The target was nucleoid-associated protein Dtur_0258 from Dictyoglomus.

Target sequence: MKNPFEAMKQLKKLQEKMAKIEEELEQTLVEGTAGGGVVKIVMTAKEEVKEVKIDPEVVNKDEVDILEDLIAAALRDALTKAKEKSAEKMGSLTDGLPLPPGLF

Starting binder sequence: SEEIREKYEKLIELIREIFRKLIQAEGTKARLRGKKIMEKAKGKGKGKEEIEKAKEEVKKLWKKSKKRMKYYMDLSEEMIREVLEEEEEEEEEQ

Modelled complex:
């Protein structure tokens, strides 16, 4: 770091950007699906579940294990998408850092 | 003074939080990208050679990701040292 007072200014700017990104992630929705869409789970990029939609045609008391598998698959899909979105947005935080060009 | 100490402790915590999130984001991106590379190599009836190419690509991806994480760690340590030096200077001015 060339100048410690410049580092502190960069830190404050990064804090403000991080707070903005966290707010954006709370407002960003992703959708996980399974069975061609018969189970849909909506959550935020912060992994807060907002909605679960299940097609009534897959609800069968004698085949609950199928529904359980569909819910788990839709949840895994949603979590993957949420984590991908979060990492993508949080990665943009680097704009205020001295980054080696060949490494990034 | 305690007010000075608390001020600089908050700055150090902020540095740690920022770089923790950067390191986490880097690790998440590498893991998910590596998973996609391997799934693509396996999912289209591709042969053993394509799987080995994908493994090598994932290995290179992860090696570079670890270098980025190390750079973030080293940079955070440098920034923390600068904050501690500033704290010492301010306390001496008291």
């Amino acid at each position: 770091m060339k100048n410690p007072f410049e580092a502190m200014k960069q830190l404050k700017k990064l804090q403000e950007k991080m707070a903005k990104i966290e707010e954006e992630l709370e407002q960003t929705l992703v959708e996980g699906t399974a069975g061609g869409g018969v189970v849909k789970i909506v959550m935020t990029a912060k992994e807060e579940v907002k909605e679960v939609k299940i097609d009534p045609e897959v609800v069968n008391k004698d085949e609950v294990d199928i529904l359980e598998d569909l819910i788990a698959a839709a949840l895994r899909d949603a979590l993957t998408k949420a984590k991908e979105k979060s990492a993508e947005k949080m990665g943009s935080l680097t704009d205020g850092l001295p980054l080696p060009p060949g490494l990034f | 003074s305690e007010e000075i100490r608390e001020k600089y402790e908050k700055l150090i915590e902020l540095i740690r939080e920022i770089f923790r999130k950067l390191i986490q984001a880097e690790g998440t991106k590498a893991r998910l990208r590596g998973k996609k590379i391997m799934e693509k190599a396996k999912g289209k009836g591709k042969g053993k050679e394509e799987i080995e190419k994908a493994k090598e690509e994932v290995k290179k991806l992860w090696k570079k990701s670890k270098k980025r994480m190390k750079y973030y760690m080293d940079l955070s340590e440098e920034m923390i040292r600068e904050v501690l030096e500033e704290e010492e200077e301010e306390e001496e001015e008291q």

All structures and binding effects described here were predicted by computation, and none was measured in an experiment.

The first candidate carried L11T, in the binder's first helix, where the leucine only grazed target M8 and L11. The modelled interaction stayed about as strong, and the starting design remained the current lead. The threonine rested against target M8, while binder E86 shifted from target M8 to P4. The leucine had probably contributed too little for a smaller, more polar residue to matter.

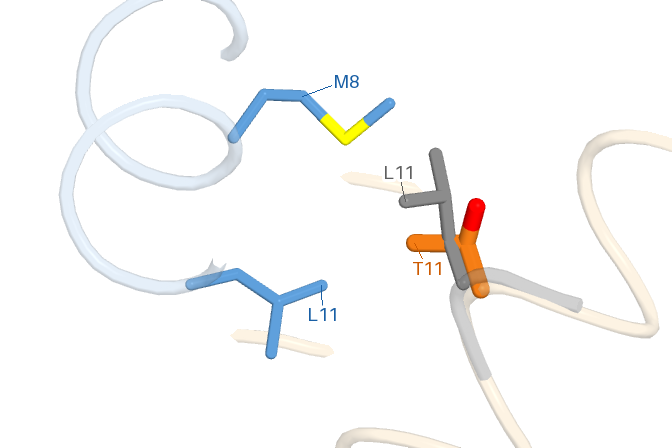
Binder mutation L11T beside target M8 and L11, with the old side chain gray, the new one orange and target residues blue. In every panel, a dashed line is a polar contact in that particular model; only those that persist from model to model count as bonds in the text.

Y71V/E86L changed the second helix. Binder Y71 had hydrogen-bonded to the backbone of target P98 and lain against P98, L99, P100 and F104, while binder E86 touched target M8. This candidate was expected to be a weaker binder and was dropped. The valine reached target P100 and L103 without the hydrogen bond, and the leucine hardly met M8. Binder K64 and L75 also lost target L103 and P98, respectively. A looser hold on the target's terminal loop may have contributed, but the pair did not separate the mutations' effects.

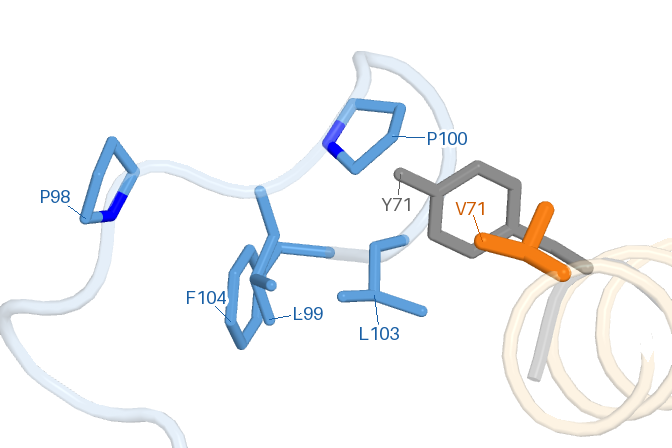
Y71V with target P98, L99, P100, L103 and F104.

L11Y replaced the binder leucine that had only brushed target M8 and L11. The modelled interaction got stronger, and this candidate became the current lead. The tyrosine settled against both residues, and binder E82 gained contact with target K2, including a hydrogen bond to its backbone. The large aromatic ring probably spanned a gap to this hydrophobic patch that neither leucine nor threonine could fill.

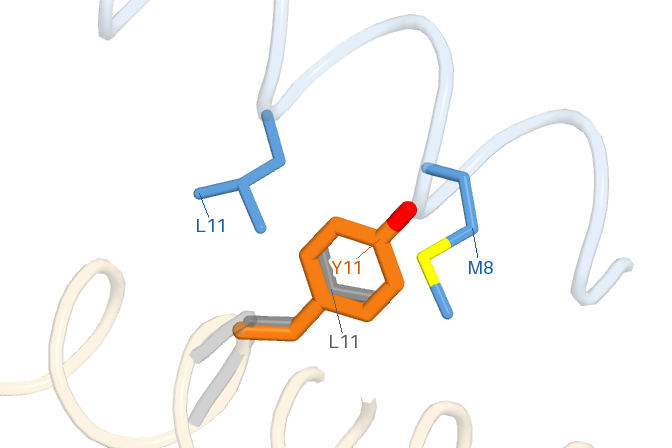
L11Y with target M8 and L11.

Next came L14S/E78T. Binder L14, in the first helix, had touched target L11 and Q15, and binder E78, in the second, had touched target M1. The result was expected to be a stronger binder, so both mutations joined L11Y in the current lead. The serine hydrogen-bonded to target Q15, whereas the threonine had no lasting partner. Binder I18, F19 and M79 gained contacts with target Q15, L14 and Q10, respectively. A small hydroxyl may have suited the glutamine and let neighboring side chains approach, although L14S was not tested alone.

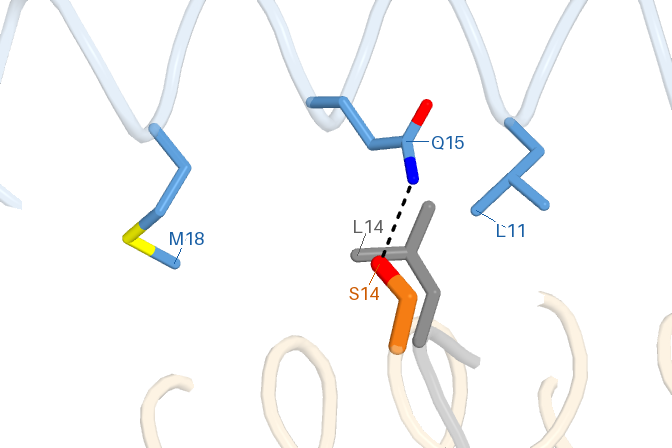
L14S with target L11, Q15 and M18.

E86L was then tried by itself, at a binder glutamate that by now just skimmed target P4. Predicted binding was essentially unchanged, and the current lead was kept. The leucine lay against target P4 and M8, but binder V83 lost M8, so one hydrophobic contact may simply have replaced another. This pointed toward Y71V as the cost in the earlier pair, though the surrounding sequence had since changed.

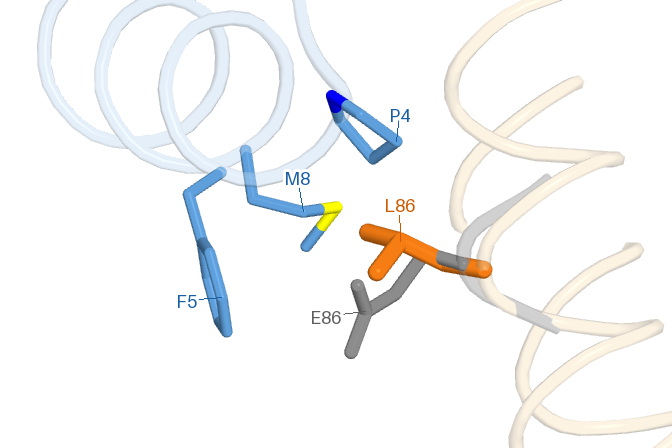
E86L with target P4, F5 and M8.

L22V/E82K altered both helices, where binder L22 had contacted target L93 and binder E82 had contacted target K2 and A7. The modelled interaction got much weaker, and the pair was discarded. The valine touched target L93 and T94, while the lysine kept only A7. Binder K64 lost target L103 and its hydrogen bond to the G102 backbone, and binder Y71 lost target F104. A positive charge near target K2 may have been unfavorable, or the branched valine may have disturbed the fit along the terminal loop.

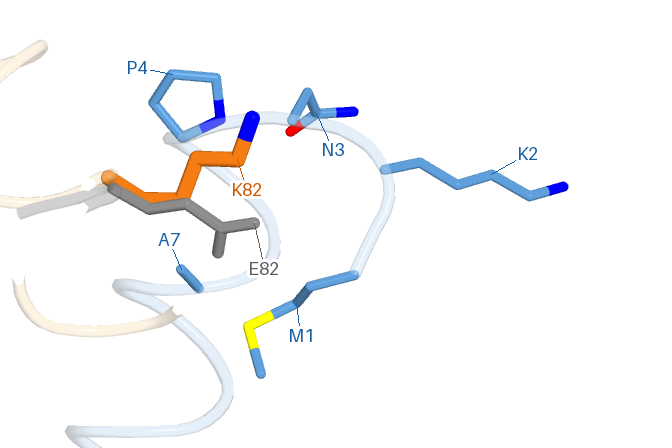
E82K with target M1, K2, N3, P4 and A7.

F19M/Y72L exchanged two aromatic binder residues: F19 had lain against target L14 and L97, and Y72 against target T94 and F104. A weaker binder was expected, so the current lead stood. The methionine retained only target L97 and the leucine only F104. Binder K67 and M79 lost target L103 and Q10, although binder L22 and L32 picked up target T94 and K83. The rings probably filled this largely hydrophobic region better, but the share of each was unresolved.

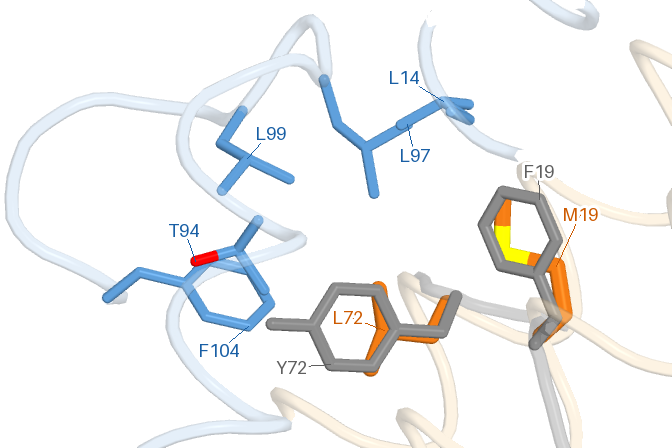
Y72L and F19M with target L14, T94, L97, L99 and F104.

In A25L/K36Y, both mutations fell in the first helix. Binder A25 had sat against target A87 and M90, and binder K36 had formed a salt bridge with target E84. The candidate was expected to be a far weaker binder and was not kept. It could not be placed reliably on the target, so its contacts were unknown. Leucine plausibly crowded a spot where the helices approached closely, though the tyrosine could also have contributed.

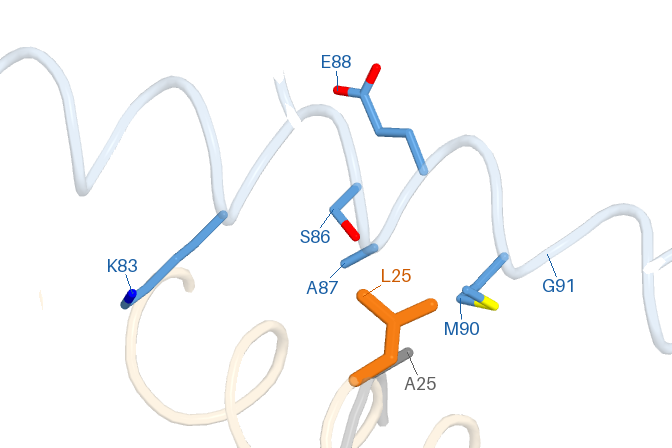
A25L laid onto the current lead's pose, with target K83, S86, A87, E88, M90 and G91.

T28I/E86Y followed, with binder T28 initially against target K83 and A87 and binder E86 at the edge of target P4. The modelled interaction got neither stronger nor weaker, leaving the current lead in place. The isoleucine kept the same partners, and the tyrosine spread over target P4, F5 and M8. The salt bridge from binder K36 to target E84 disappeared. Gains and losses may have cancelled, or each may have mattered little.

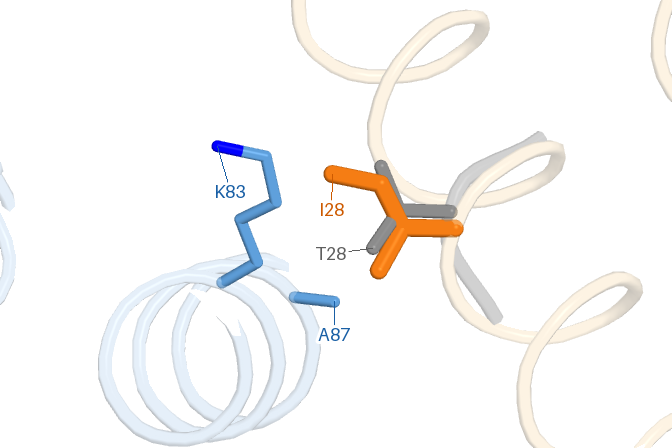
T28I with target K83 and A87.

R68K replaced a second-helix arginine that had touched target L103 and F104 and hydrogen-bonded to the L103 backbone. This candidate was expected to bind about as well as the current lead and was not adopted. The lysine kept both partners but not the hydrogen bond. Binder K64 also lost its bond to the target G102 backbone, while binder L22 gained target T94. A long side chain lying along the target's hydrophobic tip seemed to matter more than these hydrogen bonds.

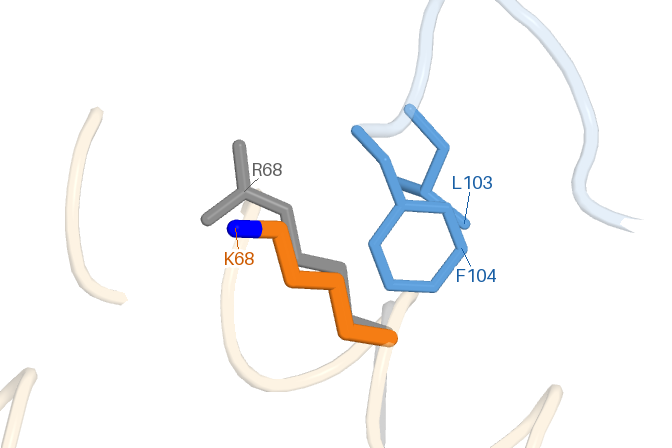
R68K with target L103 and F104.

L22G/K36I changed the binder leucine next to target L93 and the lysine paired with target E84. The modelled interaction weakened, and neither mutation was carried forward. The glycine scarcely reached L93, and the isoleucine made no stable contact. Binder T28 lost target K83 and binder K64 let go of target G102 and L103, although binder Y72 gained a hydrogen bond to target T94. Glycine removes hydrophobic surface and tends to destabilize helices, making it the likelier cause, since the salt bridge had already been lost once without a net penalty.

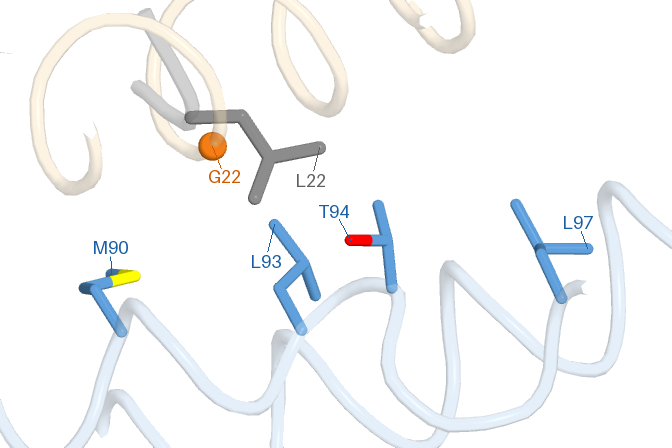
L22G with target M90, L93, T94 and L97.

K67L/M79F lay in the second helix, where K67 had touched target L103 and M79 had touched target Q10, L11 and L14. No appreciable change in binding was predicted, and the current lead stayed. The leucine still met target L103. The phenylalanine kept target Q10 and L14 and traded L11 for A7 and L97, while binder F19 lost target L14. The ring appeared to redistribute the hydrophobic contacts without improving the overall fit.

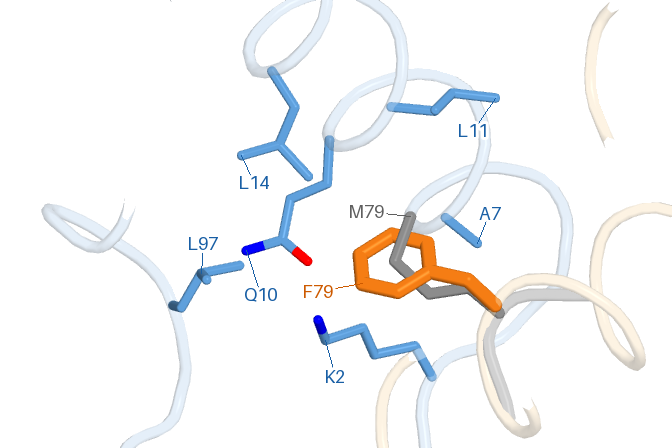
M79F with target K2, A7, Q10, L11, L14 and L97.

A25V/K29G involved neighboring turns of the first helix. Both old residues had contacted target A87, and the alanine also met M90. The modelled interaction became far weaker, and the candidate was set aside. The valine retained both partners, but the glycine only brushed A87. Binder K64 lost target G102 and L103, binder L75 lost target P98, and binder Y71 gained target L103. As with A25L, extra bulk may have wedged the helices apart, although a glycine within the helix offered another explanation.

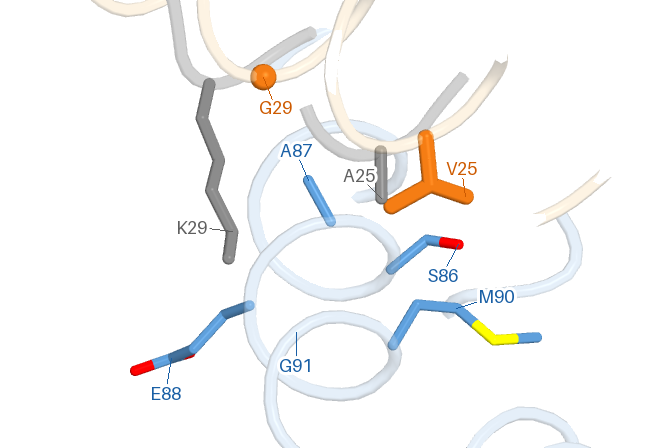
A25V and K29G with target S86, A87, E88, M90 and G91.

L32K/Y71V combined a mutation in each helix. Binder L32 had rested against target E84, and binder Y71 had covered target P98, L99, P100 and F104, with a hydrogen bond to the P98 backbone. The candidate was expected to be a stronger binder and became the current lead. The lysine stayed against target E84, now also touched by binder T28, and the valine kept target P100 and F104. Binder K36 lost its salt bridge and binder K64 its hydrogen bond to target G102. Lysine plausibly suited the acidic E84 better than leucine did, though no new salt bridge appeared. Because Y71V had also featured in a candidate predicted to be weaker, it may have been merely tolerated here, or dependent on its surroundings.

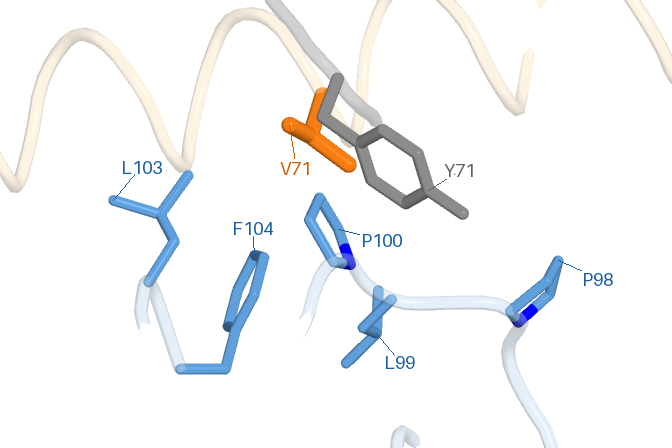
Y71V beside target P98, L99, P100, L103 and F104.

T78E restored the original glutamate where the binder threonine made only glancing contact with target K2. The modelled interaction held roughly level, so the current lead kept T78. The glutamate merely grazed target M1. This position seemed to matter little, suggesting that L14S had supplied the gain in L14S/E78T.

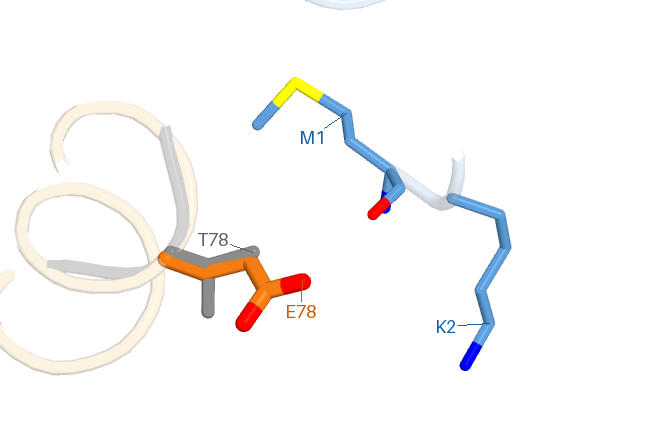
T78E with target M1 and K2.

F19W enlarged the first-helix ring that lay against target L14. The candidate was expected to be a comparable binder, and the current lead was retained. The tryptophan met target L97 instead. Binder L22 and E86 gained target T94 and M8, while binder L75 lost target P98. The site apparently accommodated either aromatic residue.

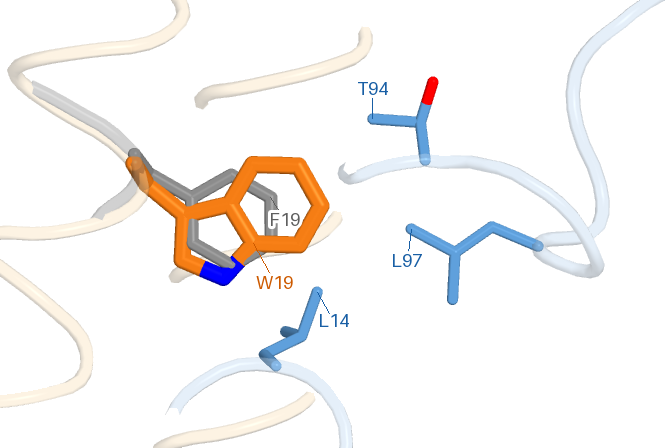
F19W with target L14, T94 and L97.

F19E/M79W changed two binder residues that shared target L14, with M79 also touching target Q10 and L11. The modelled interaction got weaker, and the pair was dropped. The glutamate found no consistent partner, while the tryptophan contacted target L14 and L97. Binder A25 lost target M90, although binder Y8 and S14 came to rest against target M8 and Q15. Placing a charge among leucines was the more plausible cost, but the tryptophan's bulk could not be excluded.

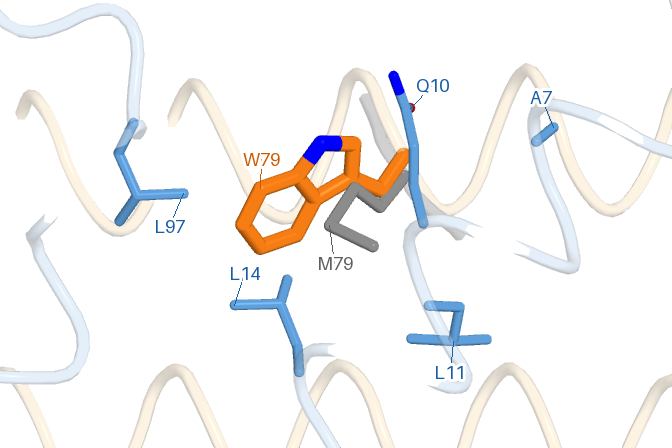
M79W with target A7, Q10, L11, L14 and L97.

I18T replaced the first-helix isoleucine that sat among target L14, Q15 and M18. This candidate was expected to be a much weaker binder and was not adopted. No dependable arrangement of the complex emerged, so new contacts could not be assigned. Threonine is branched like isoleucine but smaller and polar, which suggested that this site needed hydrophobic bulk.

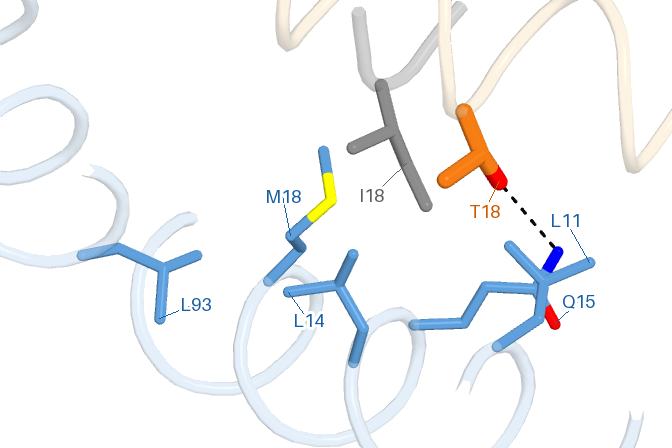
I18T with target L11, L14, Q15, M18 and L93.

The best design overall carried L11Y/L14S/L32K/Y71V/E78T. It was expected to be a far stronger binder than the starting design, and its interface was predicted with confidence.

Final binder sequence: SEEIREKYEKYIESIREIFRKLIQAEGTKARKRGKKIMEKAKGKGKGKEEIEKAKEEVKKLWKKSKKRMKVYMDLSETMIREVLEEEEEEEEEQ

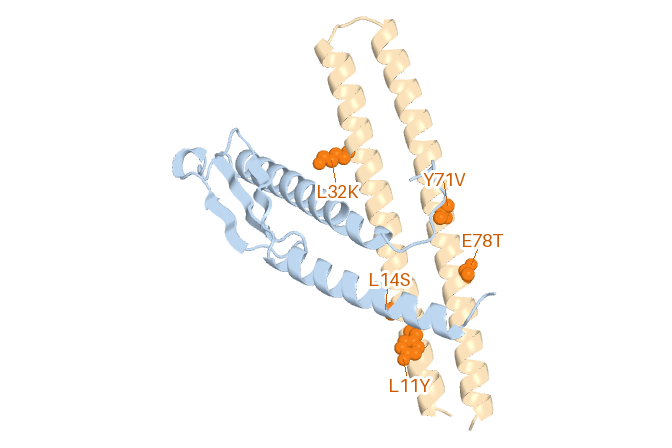
The whole final complex, with the target pale blue, the binder pale orange and side chains that differ from the start as orange spheres.

Overall, the predictions favored a hydrophobic binder face with well-matched polar residues alongside it. On the first helix, they favored isoleucine at 18 against target L14 and M18, tyrosine at 11 against target M8 and L11, and an aromatic ring at 19. Paired mutations suggested, less firmly, serine at 14 for target Q15, leucine at 22 for target L93, a small alanine at 25 against target A87 and M90, and lysine at 32 near target E84.

On the second helix, the predictions favored keeping Y72 against target T94 and F104 and E82 near target K2, again on paired evidence. They accepted arginine or lysine at 68, methionine or phenylalanine at 79, and valine at 71 alongside L32K, while binder positions 78 and 86 and the K36 salt bridge seemed to matter little. They argued against threonine at binder position 18 and, more tentatively, against extra bulk at 25, a negative charge at 19, a positive charge at 82, a shorter side chain at 22 and glycine within the first helix.